# Fitting a nanobody to the helices of YhbY

A glutamate projects from a helix of YhbY, a bacterial RNA-binding protein involved in ribosome assembly. Around it lie a lysine, several small nonpolar side chains and a loop leading into another helix. This is the site for our binder, a 119-residue nanobody. All structures and binding outcomes here are computed, not measured in a laboratory.

Target sequence: MLTPKQRKYLEKEAHEMTPTAFIGKNGLTATVVHAVVENIDKNELIKVKIQKDAPVDKREAAQKIAEASGAEIVRIIGGTIILFKPLKENSRFPLP

Starting binder: QVQLVESGGGLVQAGGSLRLSCGASGTRSGPINLGWYRQASGKQRELVASIRIDGSTDYADSVKGRFTISRDNAKNTVYLQMNSLKPEDTAVYYCKALQLTEDGLDEYWGQGTQVTVSS

Backbone model:
Amino acid sequence: MLTPKQRKYLEKEAHEMTPTAFIGKNGLTATVVHAVVENIDKNELIKVKIQKDAPVDKREAAQKIAEASGAEIVRIIGGTIILFKPLKENSRFPLP
Amino acid sequence: QVQLVESGGGLVQAGGSLRLSCGASGTRSGPINLGWYRQASGKQRELVASIRIDGSTDYADSVKGRFTISRDNAKNTVYLQMNSLKPEDTAVYYCKALQLTEDGLDEYWGQGTQVTVSS
């Protein structure tokens, strides 16, 4: 579980990032879930954008993709979910 | 439709051990995530442990070092070995499966099994 200090660090690191995965009008499909898993395993810290027409509850969708991918939810803001899953060794985001 | 069948609950003295089992049926590829949650009387349901299909695990801090989750992917069965049990571990334990389908992620819950740890 991320501490408040760790969460603030990750939010700062994510500030300039663009989303790499999207939840669109078809919702949280298998294709979207696979994209999230692949992106987070490679990049450790990603943004997932929930499009305006997505038929999903933001908190529920965030919880499900975090659980499926083994990631922590850093923050849900607007239509964006920030997820974090550090590499076991040589993480690019050493937590404070 | 995934169906979950739990077993292994019961009454045990503090310091004792129990092993919970949960078999998942109705899925070809197996659930992407299998886990155990517990709910003590008057409290919210909380995660105890979970294990993903790739073998990676998560544990609640309160059970680390005492409980071990494992899964047998051939049987789609998840196990929770509970050692050094404390009265605070008394709860109904629920199996949960997260299944990935073409239509997304679906959650399934077992009926729950009572674990009672006497002092």

Numbering runs sequentially along each chain, without an antibody scheme. In the starting model that glutamate, target Glu67, forms a salt bridge with binder Lys96, while leucines in the binder's third complementarity-determining region (CDR3) rest against the helices. Each design is made from the best one so far, called the template, and compared with it.

## Design 1: L105F

Binder Leu105, in CDR3, lies against target Val33, Lys64 and Ala68, and its backbone hydrogen-bonds to Lys64. The L105F replacement is predicted to leave the binder far less able to bind.

No reliable bound arrangement emerges. A rigid aromatic ring probably fits poorly in a space that suits leucine's smaller, branched side chain. Leucine stays.

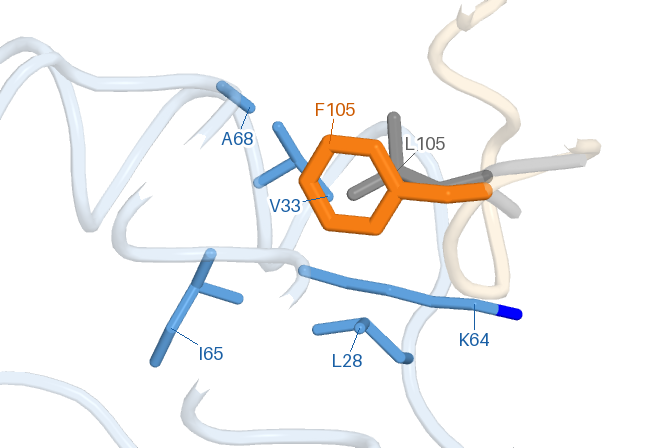
L105F laid onto the template's pose, with the old side chain gray, the new one orange, and target Leu28, Val33, Lys64, Ile65 and Ala68 blue. Here and below, any dashes link polar atoms that lie close in one sampled model; a bond that most other predictions lack is treated as absent in the text.

## Design 2: N33Y

Binder Asn33, in CDR1, hydrogen-bonds to the backbone of target Glu67. The N33Y variant is predicted to bind far more tightly, and it becomes the template.

Tyrosine trades that hydrogen bond for packing against Glu67, while binder Leu98 shifts from target Ala68 to Lys64. A broad ring can cover the carbon stem of a glutamate, which may be worth more than a hydrogen bond that water could also supply.

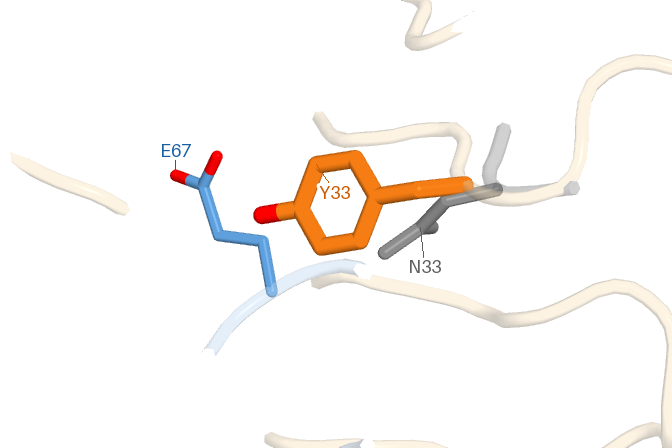
N33Y beside target Glu67.

## Design 3: Y33P

Proline replaces binder Tyr33, which rests on target Glu67. By the calculation, this binder should hold the target much less avidly than the template, so tyrosine stays.

The model finds no convincing complex. Proline lacks the aromatic surface and also restricts the backbone, so it may both uncover the glutamate and distort CDR1.

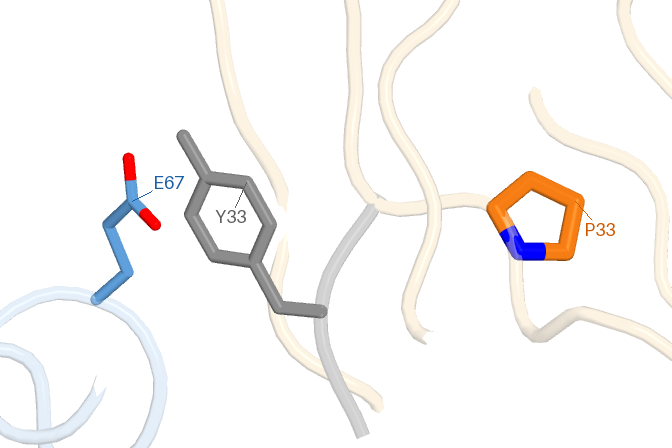
Y33P laid onto the template's pose, beside target Glu67.

## Design 4: L100H and G104F

In CDR3, binder Leu100 sits against target Ala30 and Val33, while binder Gly104 only grazes target Leu28, Thr29 and Ala30. Together, L100H and G104F seem to hurt predicted binding, and neither is kept.

His100 retains leucine's partners, adds target Thr29 and hydrogen-bonds to the backbone of Leu28 and Ala30. Phe104 hardly reaches the target. Hydrogen bonds also appear elsewhere, but binder Leu105 loses its packing on target Lys64 and Ala68. The polar gains may not repay that loss, though the two replacements cannot be judged separately.

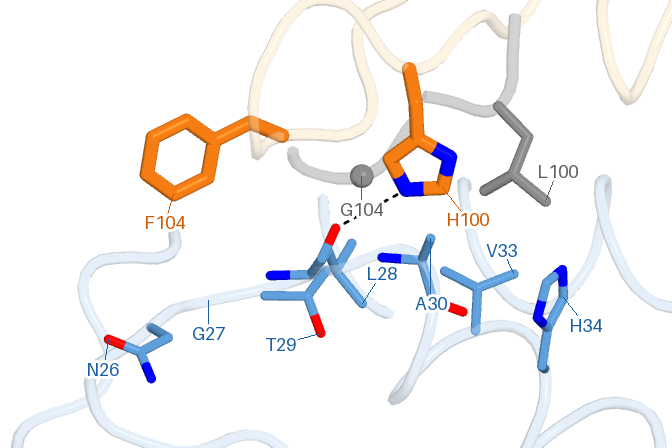
L100H and G104F with target Asn26 through Ala30, Val33 and His34.

## Design 5: L98R

Arginine replaces binder Leu98, a CDR3 residue nestled against target Lys64 and Glu67. With the template as the baseline, L98R sharply lowers computed affinity and is dropped.

The binder can no longer be placed with confidence. Although a glutamate is nearby, this position probably needs a compact nonpolar group, and arginine brings extra length and a positive charge next to the target's lysine.

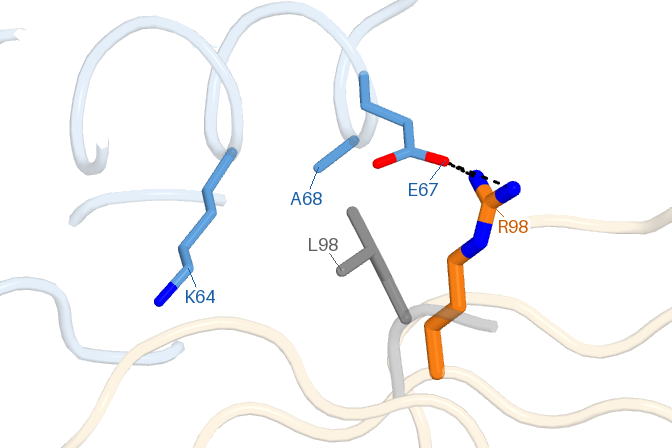
L98R with target Lys64, Glu67 and Ala68.

## Design 6: E102P and D103E

In CDR3, binder Glu102 brushes target Thr29 and Ala30, and binder Asp103 brushes target Leu28 and Thr29. The variant with E102P and D103E is expected to be better able to bind, and both replacements enter the template.

The backbone of Pro102 now hydrogen-bonds to that of target Ala30, while Glu103 stays peripheral, just reaching target Asn26. Binder Arg52 gains a hydrogen bond to the backbone of target Glu67, and binder Leu105 loses its packing on target Ala68. Proline may hold the loop in a useful shape, but either replacement could supply the gain.

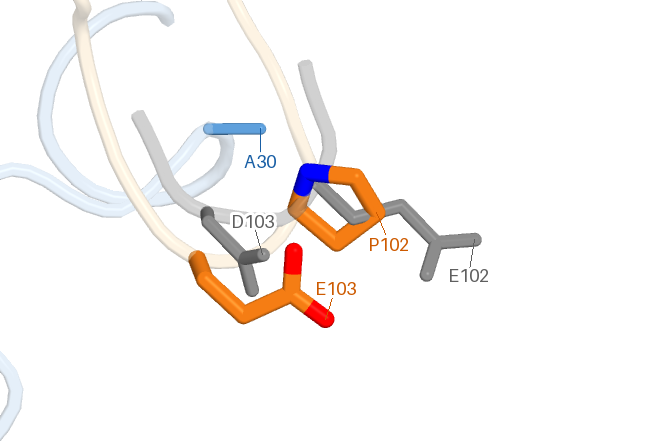
E102P and D103E with target Ala30.

## Design 7: R52S

Binder Arg52, in CDR2, hydrogen-bonds to the backbone of target Glu67 and lies across Ala68 and Gly70 at the helix end. The R52S variant is modelled as binding far less tightly, so arginine stays.

Serine keeps the hydrogen bond but loses the packing, which suggests that the bond alone is insufficient. Binder Asp54 gains a salt bridge to target Lys85, yet it also approaches target Asp41, and binder Asp58 approaches target Glu72. These like charges may add to the cost.

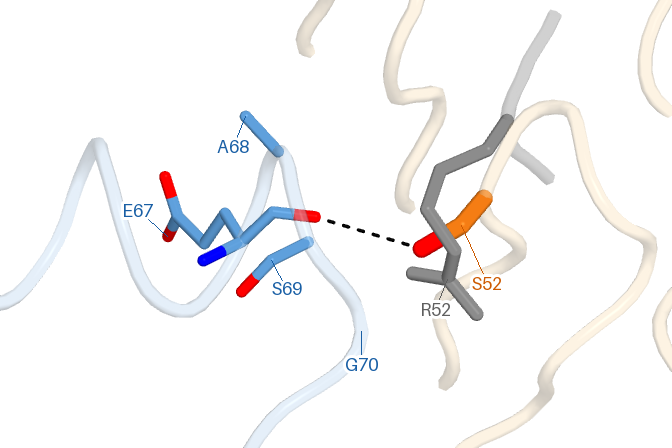
R52S with target Glu67, Ala68, Ser69 and Gly70.

## Design 8: Y33R and L105Y

Binder Tyr33 covers target Glu67, and binder Leu105 meets target Lys64 through packing and a backbone hydrogen bond. With Y33R and L105Y, the binder is expected to bind much less avidly. The template stands.

No dependable pose is found. Position 33 loses its ring while position 105 gains one, as it does in design 1, and either change might be enough to disrupt the fit.

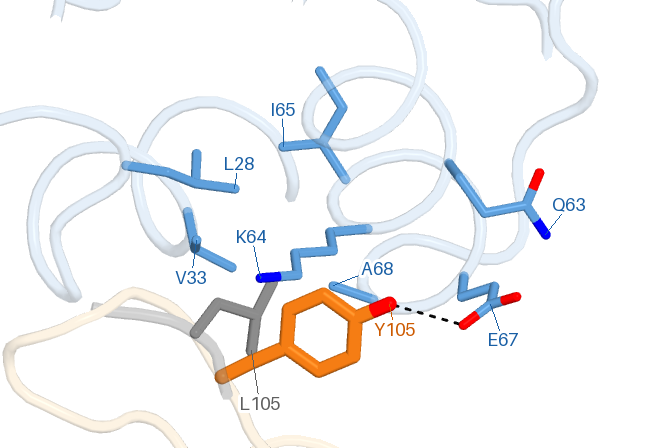
L105Y among target Leu28, Val33, Gln63, Lys64, Ile65, Glu67 and Ala68.

## Design 9: R52H and G104V

Binder Arg52 contacts target Glu67, Ala68 and Gly70, while binder Gly104 skims target Leu28 and Thr29. Combining R52H with G104V appears to weaken modelled binding, and the pair is set aside.

His52 hydrogen-bonds to the backbone of target Ala68 and leans on Ser69 and Gly70, while Val104 makes little contact. Despite some gains elsewhere, binder Pro102 and Leu105 lose their backbone hydrogen bonds to target Ala30 and Lys64. CDR3 seems to be less well seated, through either replacement or both.

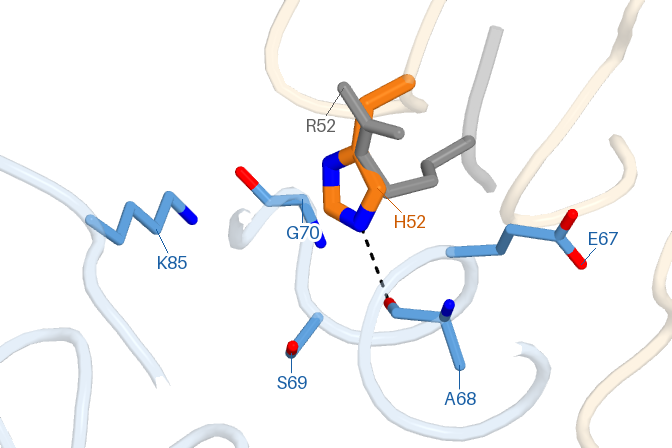
R52H with target Glu67 through Gly70 and Lys85.

## Design 10: T101M and E103S

Binder Thr101 lightly touches target Ala30, and binder Glu103 lightly touches target Asn26, Leu28 and Thr29. Relative to the template, T101M with E103S lowers predicted affinity, so neither carries forward.

Both new side chains remain at the margin, and Ser103 no longer reaches Asn26. These small contact changes do not explain the result.

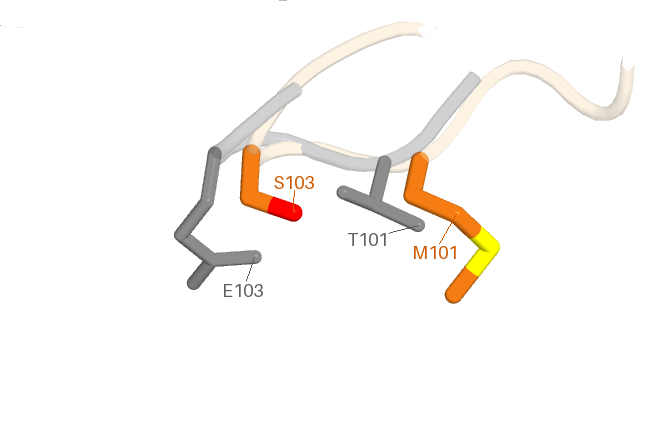
T101M and E103S, with no target residue close enough to be drawn.

## Design 11: Y33K and L105D

Lysine replaces binder Tyr33, which lies on target Glu67, and aspartate replaces binder Leu105, which lies on target Lys64. The variant is predicted to be far less able to bind and is discarded.

The model cannot settle on a complex. Each new charge is opposite to that of its target neighbor, but charged groups are costly to strip of water, and these positions probably depend more on packing than on charge pairing.

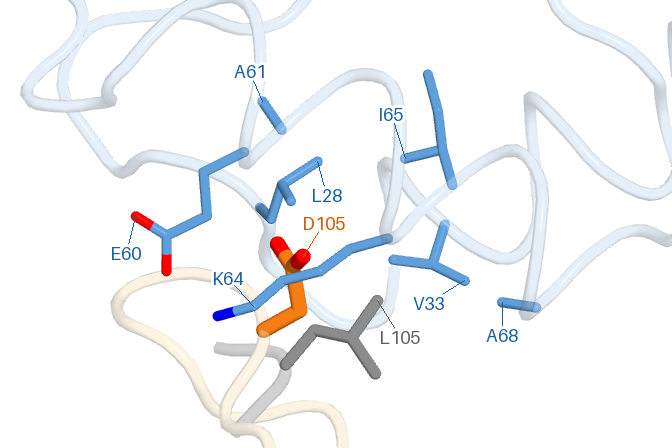
L105D laid onto the template's pose, among target residues including Leu28, Val33, Glu60, Lys64 and Ala68.

## Design 12: Y33E

Glutamate replaces binder Tyr33, the ring against target Glu67. The Y33E variant is computed to bind far less tightly, and the template is unchanged.

There is no trustworthy pose to inspect. Loss of the ring is a likely cause, shared with the other replacements of Tyr33, and repulsion between the glutamates may compound it.

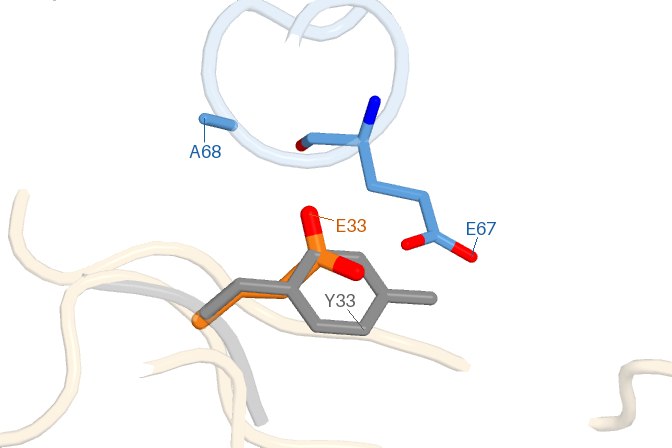
Y33E laid onto the template's pose, beside target Glu67 and Ala68.

## Design 13: E103N

Binder Glu103 has only glancing contact with target Asn26, Leu28 and Thr29. According to the model, the binder with E103N should bind less avidly, so glutamate stays.

Asn103 falls short of Asn26, while binder Leu105 regains packing on target Ala68. The contacts offer no clear explanation. Together with designs 6 and 10, the result hints that glutamate's length, perhaps along with its charge, is useful here.

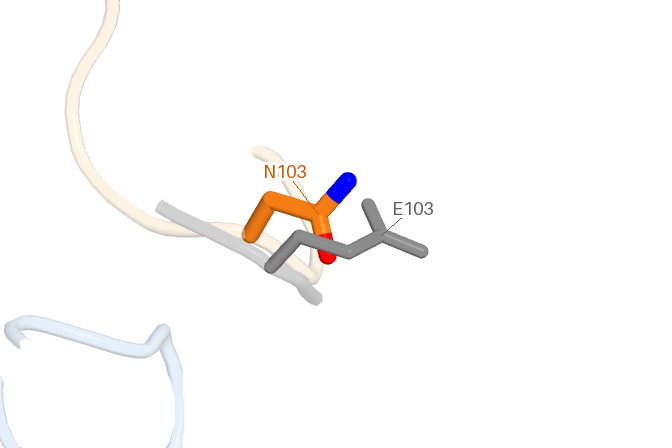
E103N, with no target residue near enough to be drawn.

## Design 14: G104A

Alanine replaces binder Gly104, which grazes target Leu28 and Thr29. G104A seems to help predicted binding and joins the template.

Ala104 itself still makes little contact, but the backbone of neighboring Leu105 gains a hydrogen bond to the backbone of target Leu28. A methyl group limits the flexibility that glycine allows, and may steady the loop without the bulk of valine or phenylalanine.

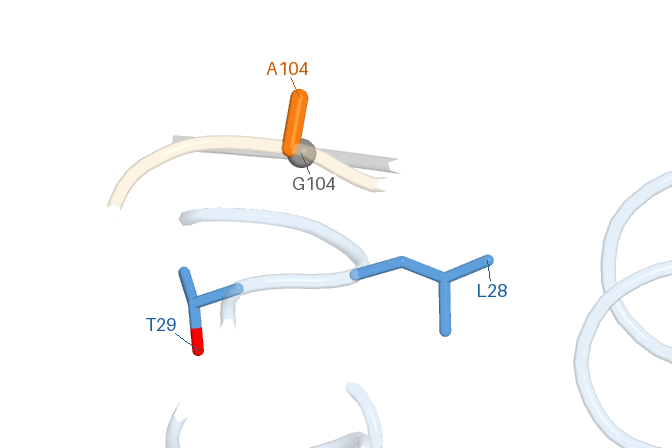
G104A with target Leu28 and Thr29.

## Design 15: K96N and L105R

Binder Lys96 forms the salt bridge to target Glu67. Binder Leu105 now fits among target Leu28, Val33 and Lys64, with backbone hydrogen bonds to Leu28 and Lys64. Against this template, K96N with L105R greatly lowers computed affinity, and both are dropped.

No credible complex results. Asparagine cannot form the salt bridge, and arginine puts a positive charge in a largely nonpolar spot beside a lysine. Either could account for the loss.

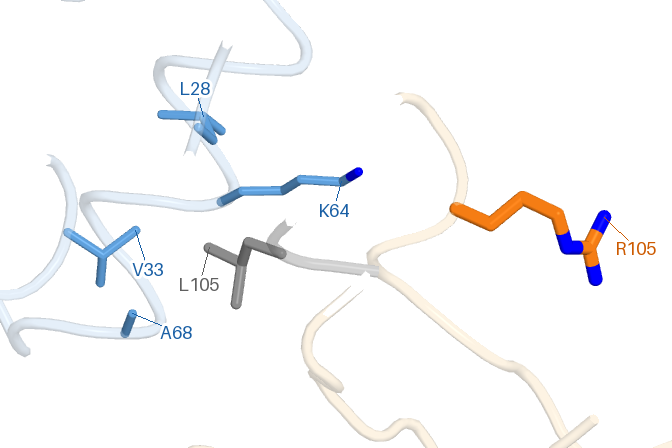
L105R laid onto the template's pose, with target Leu28, Val33, Lys64 and Ala68.

## Design 16: L98D and L105N

Binder Leu98 and Leu105 both press on target Lys64, and Leu105 also meets target Leu28 and Val33. L98D with L105N is expected to leave the binder much less able to bind, so both leucines stay.

The binder's placement becomes uncertain. Short polar side chains presumably cannot replace the leucines' hydrophobic contact, even with an aspartate available to pair with the lysine.

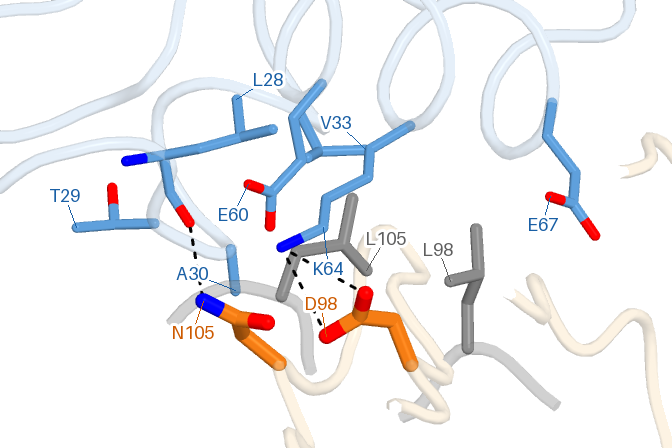
L98D and L105N among target residues including Leu28, Val33, Lys64 and Glu67.

## Design 17: I32V and L100V

Binder Ile32, in CDR1, rests on target Ala68, and binder Leu100 spans target Ala30 and Val33. The variant with I32V and L100V is predicted to bind far less tightly and is not kept.

Val32 scarcely reaches Ala68, and Val100 loses target Val33, although binder Thr101 gains a backbone hydrogen bond to target Ala30. Both side chains remain hydrophobic, so reach probably matters at one or both positions.

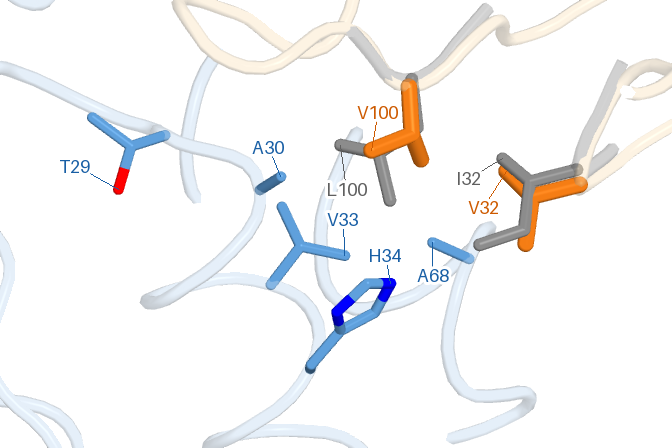
I32V and L100V with target Thr29, Ala30, Val33, His34 and Ala68.

## The final design and what the target wants

The best design overall is design 14, which carries N33Y, E102P, D103E and G104A. It is predicted to bind far better than the starting binder, with a confidently modelled interface.

Final binder: QVQLVESGGGLVQAGGSLRLSCGASGTRSGPIYLGWYRQASGKQRELVASIRIDGSTDYADSVKGRFTISRDNAKNTVYLQMNSLKPEDTAVYYCKALQLTPEALDEYWGQGTQVTVSS

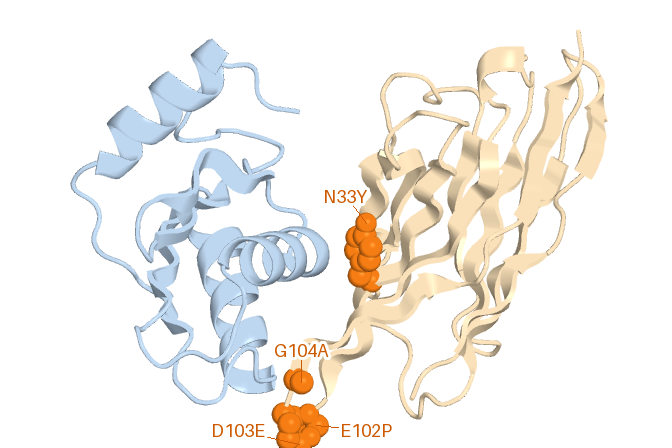
The final complex, with the target pale blue, the binder pale orange and the side chains from N33Y, E102P, D103E and G104A as orange spheres.

The predictions favor a binder that surrounds target Glu67. In the final model, binder Tyr33 packs against it, Lys96 pairs with its charge, framework Tyr37 hydrogen-bonds to it, and Arg52 bonds to its backbone while covering target Gly70. Single replacements directly support the tyrosine at 33 and the arginine at 52.

They also favor aliphatic side chains of the proper reach: binder Ile32 on target Ala68, Leu98 on target Lys64, Leu100 on target Ala30 and Val33, and Leu105 among target Leu28, Val33 and Lys64. Within CDR3, the preferred run is Pro102, Glu103 and Ala104, which appears to position the binder's backbone for hydrogen bonds to target Leu28 and Ala30.

The predictions argue against removing the ring at binder position 33, putting a charge at 98, using aromatic or polar side chains at 105, or shortening 32 and 100 together, though several of these warnings rest on paired replacements. Around the target's glutamate and lysine, they favor close packing over additional charges.